Our target is a DUF2087 domain-containing protein from Arthrobacter terrae, or possibly one domain of it. The site centres on an acidic helix near the N-terminus and extends to a second helix and its adjoining loop.

Target sequence: MLTGIPRNAADRDEVLAHLVIRLFGTEDVLSEPEVNRLLSTVTADVPTLRRALVDFAFLRRDRDGSLYWRTA

Starting antibody Fv: VH: EVQLVQSGGGLVKPGGSLRLSCAASGITLSSGATSWVRQAPGKGLEWVSVIYRLGLILYADSVKGRFTISRDNSKNTLYLQMNSLRAEDTAVYYCARFSDNPESYRAFEYWGQGTLVTVSS VL: DIQMTQSPSSLSASVGDRVTITCRASQSIGYRLNWYQQKPGKAPKLLIYAASNLQSGVPSRFSGSGSETEFTLTISSLHPDDFATYYCQQGYSAPPITFGQGTKVEIK

This is the structural model for those sequences.
Amino acid sequence: MLTGIPRNAADRDEVLAHLVIRLFGTEDVLSEPEVNRLLSTVTADVPTLRRALVDFAFLRRDRDGSLYWRTA
Amino acid sequence: EVQLVQSGGGLVKPGGSLRLSCAASGITLSSGATSWVRQAPGKGLEWVSVIYRLGLILYADSVKGRFTISRDNSKNTLYLQMNSLRAEDTAVYYCARFSDNPESYRAFEYWGQGTLVTVSS
Amino acid sequence: DIQMTQSPSSLSASVGDRVTITCRASQSIGYRLNWYQQKPGKAPKLLIYAASNLQSGVPSRFSGSGSETEFTLTISSLHPDDFATYYCQQGYSAPPITFGQGTKVEIK
Repeated sequence: MLTGIPRNAADRDEVLAHLVIRLFGTEDVLSEPEVNRLLSTVTADVPTLRRALVDFAFLRRDRDGSLYWRTA
Repeated sequence: EVQLVQSGGGLVKPGGSLRLSCAASGITLSSGATSWVRQAPGKGLEWVSVIYRLGLILYADSVKGRFTISRDNSKNTLYLQMNSLRAEDTAVYYCARFSDNPESYRAFEYWGQGTLVTVSS
Repeated sequence: DIQMTQSPSSLSASVGDRVTITCRASQSIGYRLNWYQQKPGKAPKLLIYAASNLQSGVPSRFSGSGSETEFTLTISSLHPDDFATYYCQQGYSAPPITFGQGTKVEIK
């Protein structure tokens, strides 16, 4: 269970990369509820982690926010 | 004072191998993320590979399967093993350390002096 | 992959001139843009991170601006020490990390 996203930029990058590789397949296209379910296995603060994965380009979402896919 | 001092390099024929070294002082390589970045003569900068504190490694597609990044923490030294070298690998190779600043976004704060690798018949 | 395109490729200027260099990203990268200075035979030096933040030890005549896809590096009054090649670099996504092709600033 992740207790928080590291403040150090390199550590943050490493943690987010490991999580995206572990939780998402390269061919996966997921709804937001499906993303949330996967993230809930590693954090209690799903919105913060989901936002960080998008902000640092480990996930991408479509314009409507309905679909997510792995980009790293 | 942070210093990244590089060694290795030289002239090698296509298909050959070389190992580059980057020895750090004033900073511990195992406390952050360090990359190789290369620059072909008269050309721009191209990222090659990174190794992170906990051992995550990423490569540019152009070098995957041929190059291996590694770090020896007891020597505070970063390595790049380059195999199956091609003419397009000819470049000055820099080691470069990511900034740890939370407000930076994959910025390269510290750089080695560069080492020339020439791949030519 | 995110392509970074700089303009101009080169420029000639005199000491004291205001110099502006532009960098464009092939997609939005927010503020995740870094600038470097490189002199012949030397490693790049970080000037600006996150579009507009001046790196420690860099003279205040250097400034950066822009967001999303369009970014500018400005030297308010060119010094002899500023004749160099300048590179932008996106920090938004990896792999790969990508750089602009460079802008050479030459003495007129």

Numbering is sequential along each chain. Binder residues carry VH or VL, and unlabelled residues are the target's. Every structure here, and every verdict on binding, is computed rather than measured. Each variant is built on and compared with the reference, the best design so far, initially the starting Fv.

Q: In which direction do VH L54G, D100P and E109Y push binding?

A: Downward, by prediction. VH L54 packs against E14, VH D100 hydrogen-bonds to N8, and VH E109 has no stable contact. Glycine removes the packing side chain, and proline cannot replace the carboxylate's bond. These explanations are inferences, since the variant cannot be placed reliably on the target.

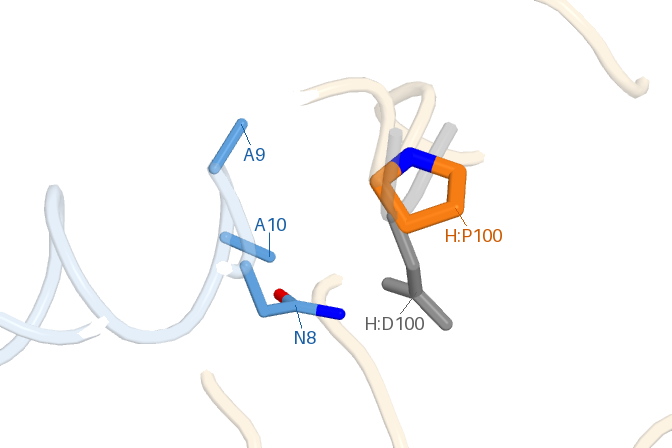
VH D100P beside N8, A9 and A10, with the old side chain gray, the new one orange and target residues blue. These views use one predicted model apiece and draw its polar contacts as dashes; the text counts only contacts that most of the models share.

Q: Is the variant with VH R53Y, G55H and N101I a gain or a loss?

A: Seemingly a large predicted loss. VH R53 forms a salt bridge with D11, the VH G55 backbone bonds to E14, and VH N101 grazes A9. No dependable pose emerges, but tyrosine lacks the bridging charge, and histidine may distort the turn around E14.

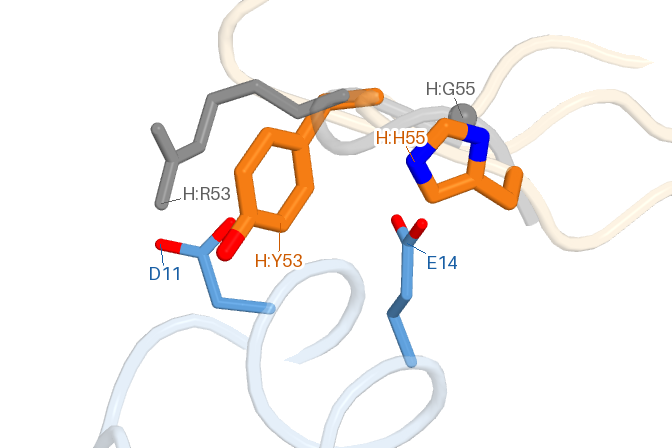
VH R53Y and G55H with target D11 and E14.

Q: Would VH L58H and F98N with VL R32Y outcompete the reference?

A: No, it is expected to lose badly. VL R32 hydrogen-bonds to the D55 backbone, VH F98 only brushes D13, and VH L58 makes no regular contact. Losing the arginine's bond may matter, but the new geometry is uncertain.

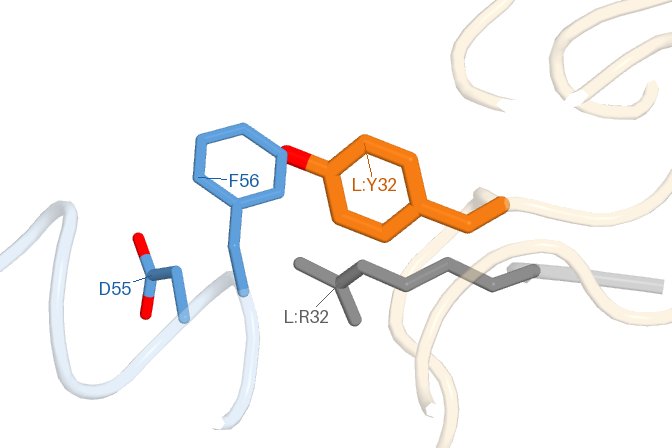
VL R32Y near target D55 and F56.

Q: Which way do VH R53K and R106M move binding?

A: Sharply downward in the model, with no trustworthy pose. These arginines form salt bridges with D11 and D13, respectively. Lysine keeps the charge with less reach, while methionine abandons it, so the pair probably suits the acidic helix poorly.

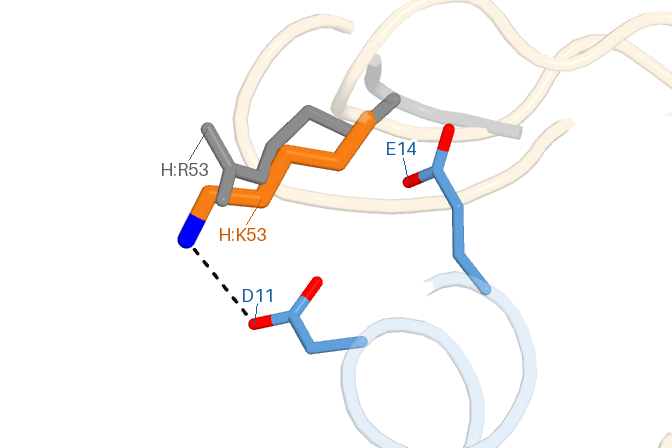
VH R53K alongside target D11 and E14.

Q: Would you call VH G55N, S99V and D100N a gain or a loss?

A: A computed loss. Originally, VH G55 bonds to E14 through its backbone, VH S99 skims A9, and VH D100 bonds to N8. The new contacts are unresolved, though asparagine may fit the turn less easily than glycine.

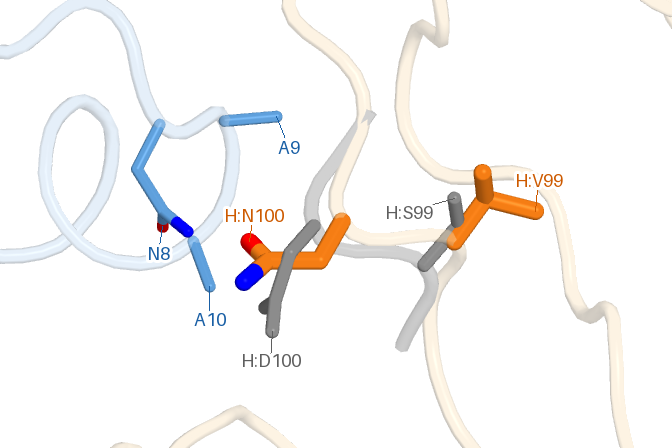
VH D100N and S99V beside target N8, A9 and A10.

Q: Would VH L54G, I57T and D100G beat the reference to the target?

A: No, it would plausibly lose, says the prediction. The glycines remove side chains that rest against E14 and N8, while VH I57 has no lasting contact. Both loops may also become floppier, although no firm pose confirms this.

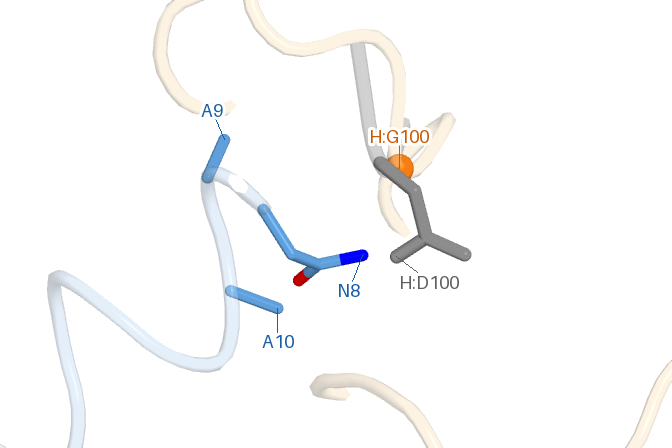
VH D100G near target N8, A9 and A10, with the variant overlaid on the reference pose.

Q: In which direction do VH D100E and S104L push binding?

A: Downward, as modelled. Glutamate keeps the charge but may overshoot the bond to N8. Leucine adds bulk where VH S104 lightly meets A9 and R12. With the variant's placement in doubt, either could be responsible.

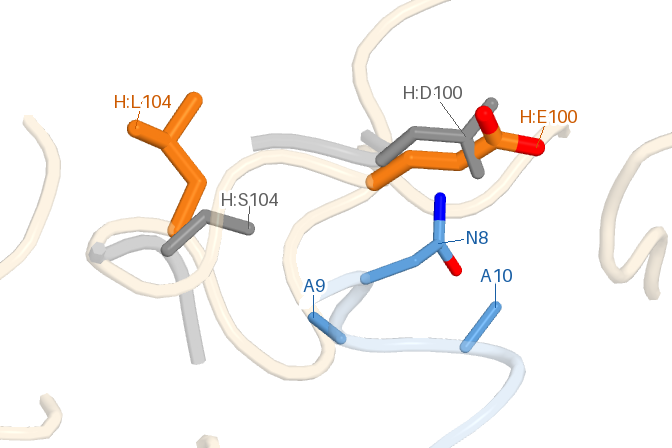
VH D100E and S104L with target N8, A9 and A10.

Q: In your view, is VH A33W with VL R32Y and Y92V a gain or a loss?

A: Seemingly a heavy predicted loss, without a settled pose. Tryptophan may crowd A10, which VH A33 just reaches. The VL substitutions also replace the arginine bonding to D55 and the ring lying against A57.

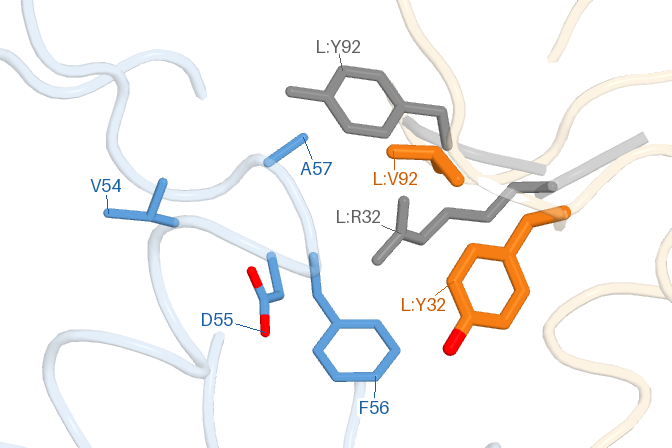
VL Y92V and R32Y near target V54, D55, F56 and A57, superimposed on the reference pose.

Q: Would the VH Y52W and L54I variant outcompete the reference?

A: No, it is predicted to fall far behind. VH Y52 nestles against A10, D13 and E14 and hydrogen-bonds to D13, while VH L54 holds E14. A larger ring without the hydroxyl and a differently branched neighbour could spoil this fit, though their contacts cannot be assigned.

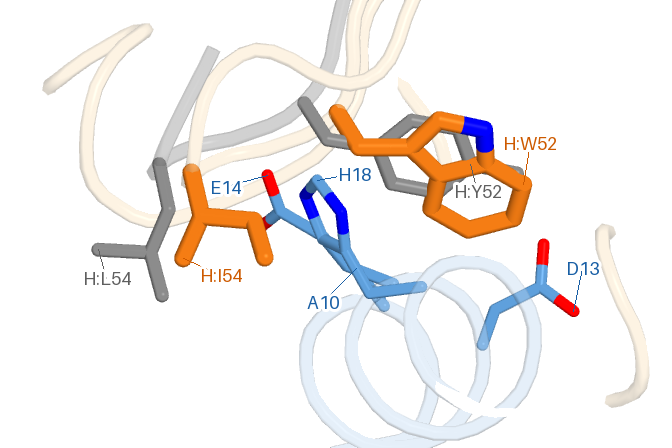
VH Y52W and L54I with target A10, D13, E14 and H18, overlaid on the reference pose.

Q: Where do VH A33V, Y52R and L56Q send binding?

A: Steeply downward, by computation. Valine enlarges a residue bordering A10, arginine replaces the ring on the helix, and glutamine makes the side chain against E14 polar. The pose is unclear, but adding positive charge near acids is apparently not enough.

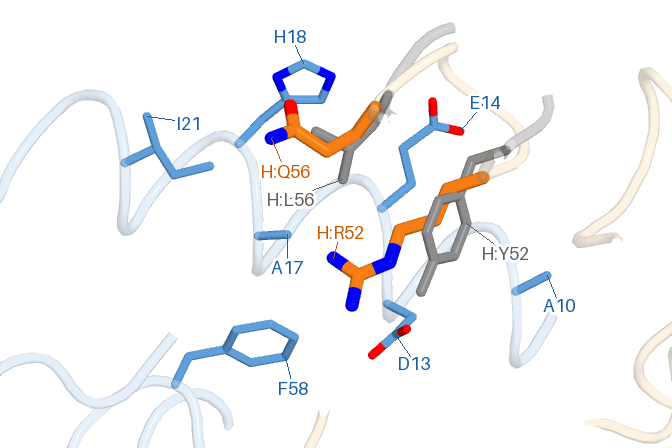
VH Y52R and L56Q near target A10, D13, E14 and A17, superimposed on the reference pose.

Q: Is VH L56R with VL R32P a gain or a loss?

A: A large modelled loss, with no convincing placement. VH L56 both packs against E14 and bonds to it through the backbone, and flexible arginine may pack less neatly. Proline cannot donate the bond VL R32 makes to D55 and may bend its loop.

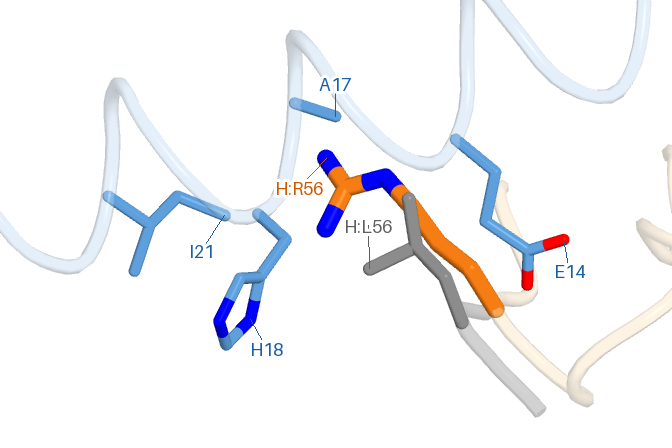
VH L56R among target E14, A17, H18 and I21.

Q: Would VH L56R, P102V and S104Y win against the reference?

A: No, the expected deficit is large. Besides altering the leucine on E14, this replaces VH P102, which leans on R7 and makes a backbone bond to R12. Valine may loosen that loop and tyrosine may crowd A9, but the arrangement remains undetermined.

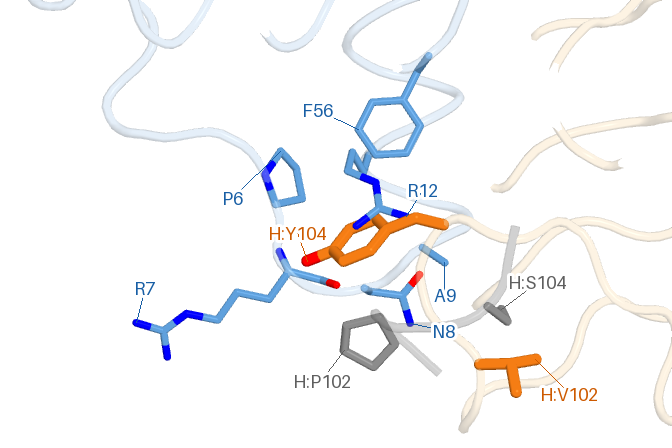
VH S104Y and P102V near target R7, N8, A9 and R12, overlaid on the reference pose.

Q: In which direction do VH G32N and VL G91A push binding?

A: Upward, by prediction, and both are carried forward in the new reference. Neither glycine has a steady contact. VH N32 now packs against A10, while VL A91 still has no steady partner.

Elsewhere, VH L56 gains packing with A17, VH L58 with I21 and VH Y105 with A9. VH Y52 loses its hydrogen bond to D13, and VH D100 lets go of N8. Broader nonpolar contact along the helix plausibly outweighs those losses, though neither substitution can be credited alone.

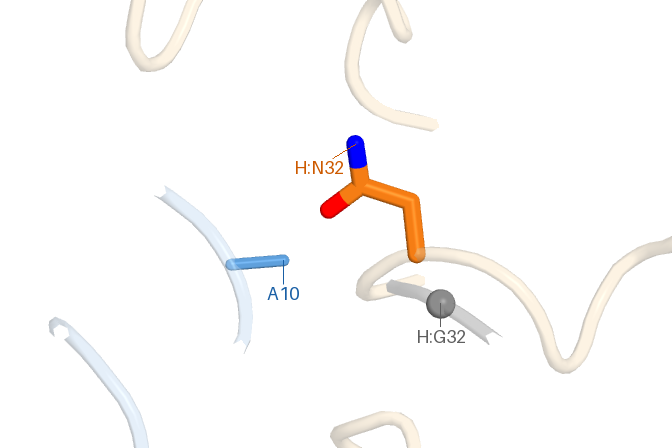
VH G32N beside target A10.

Q: Would you judge VL G30N, R32W and A94V a gain or a loss?

A: Seemingly a loss, as computed. In this reference, VL R32 only brushes D55 and F56, VL A94 grazes F58 and A72, and VL G30 has no stable partner. Such faint contacts and an unreliable new pose leave the result unexplained.

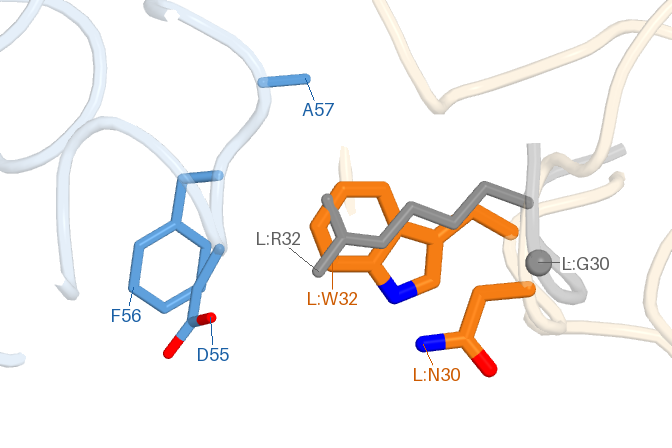
VL R32W and G30N near target D55, F56 and A57.

Q: Would VH L29I with VL R32Y and I97T outcompete the reference?

A: No, it is predicted to lose by a wide margin. Neither VH L29 nor VL I97 consistently meets the target, and VL R32 hardly does. Disturbed support for the loops is possible, but there is no secure pose to check.

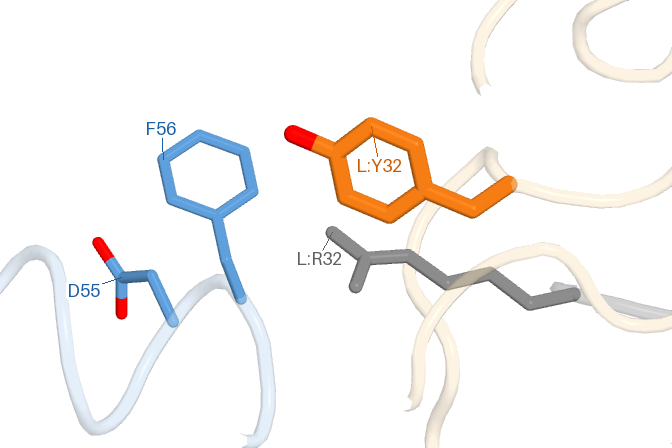
VL R32Y alongside target D55 and F56.

Q: Which way do VL G30N and R32W alone move binding?

A: Far downward in the model, again without a clear pose or an important contact to blame. The same pair fares less badly with VL A94V, suggesting that valine helps in that setting.

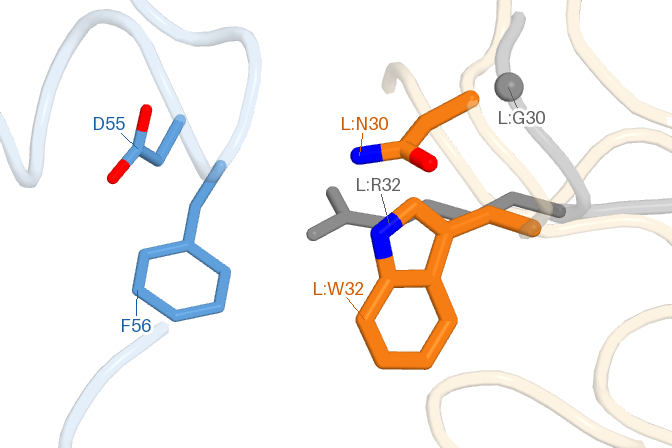
VL R32W and G30N with target D55 and F56.

Q: Is the VH Y52W and L56M variant a gain or a loss?

A: A predicted loss. Packing at VH 52 shifts from D13 and E14 to E14 and A17. VH M56 keeps both E14 contacts but trades A17 for H18. Meanwhile, VL S93 loses its hydrogen bonds to the A57 and T71 backbones, so refitting VH may unsettle VL.

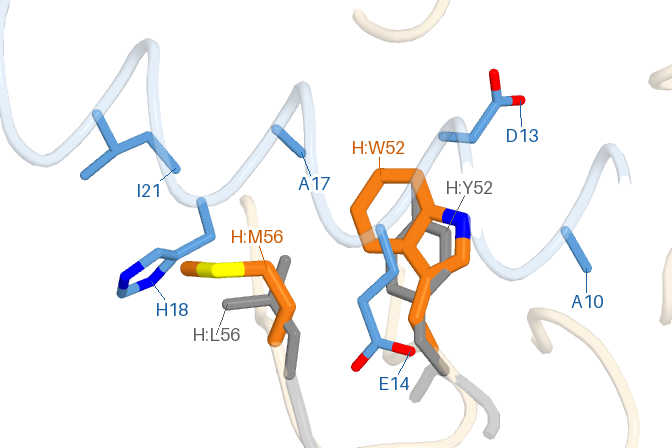
VH L56M and Y52W among target D13, E14, A17 and H18.

Q: Would VH F98N with VL R32W and A94V outcompete the reference?

A: Yes, plausibly, by a large predicted margin, and all three are kept. VH 98 has no steady contact before or after. VL W32 just reaches D55, where arginine brushes F56 too, and VL V94 skims D13 and F58 instead of F58 and A72. VL Y92 gains packing against T71, while VH Y52 stops packing against D13, VH Y105 against F56, and VL S93 loses its A57 bond.

These contacts hardly explain so large a gain. Each substitution also appears in a losing variant, so the combination seems to matter.

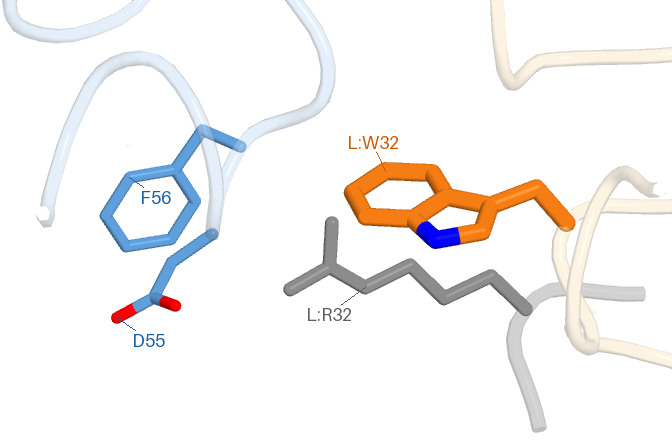
VL R32W beside target D55 and F56.

This variant is the best overall and is predicted to bind far better than the start. It carries VH G32N and F98N with VL R32W, G91A and A94V.

Final sequence: VH: EVQLVQSGGGLVKPGGSLRLSCAASGITLSSNATSWVRQAPGKGLEWVSVIYRLGLILYADSVKGRFTISRDNSKNTLYLQMNSLRAEDTAVYYCARNSDNPESYRAFEYWGQGTLVTVSS VL: DIQMTQSPSSLSASVGDRVTITCRASQSIGYWLNWYQQKPGKAPKLLIYAASNLQSGVPSRFSGSGSETEFTLTISSLHPDDFATYYCQQAYSVPPITFGQGTKVEIK

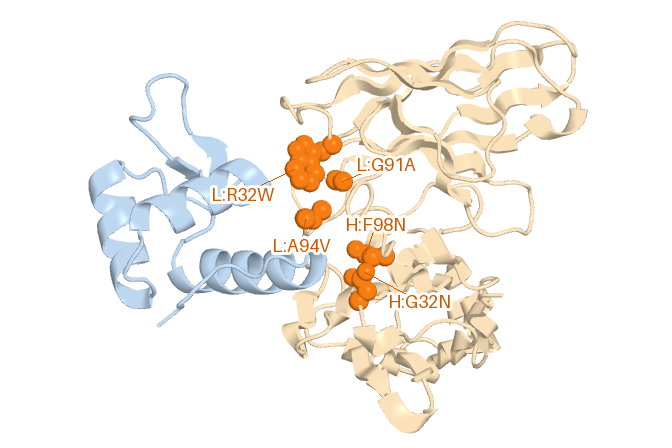
The final complex, with the target pale blue, the binder pale orange and the changed side chains as orange spheres.

So what does this target want? The predictions favor a grip on its acidic helix: arginines at VH 53 and 106 pairing with D11 and D13, and the backbone of VH 53 to 56 hydrogen-bonding to E14. Around these sit aromatic and aliphatic side chains, with VH Y52, VH L54 and VH L56 against E14, VH L58 against I21, and VH Y105 against A9 and D13. On the neighbouring patch, the ring of VL Y92 covers A57, R60 and T71, while polar VL Q27 and the VL S28 backbone bond to R60, and VL S93 bonds to the T71 backbone.

The predictions disfavor combinations that replace those two arginines, swap VH Y52 for tryptophan or arginine, or alter the leucine-glycine-leucine turn, although no substitution is tested alone. They favor keeping that core and adjusting positions with little or no direct contact, judging each combination as a whole.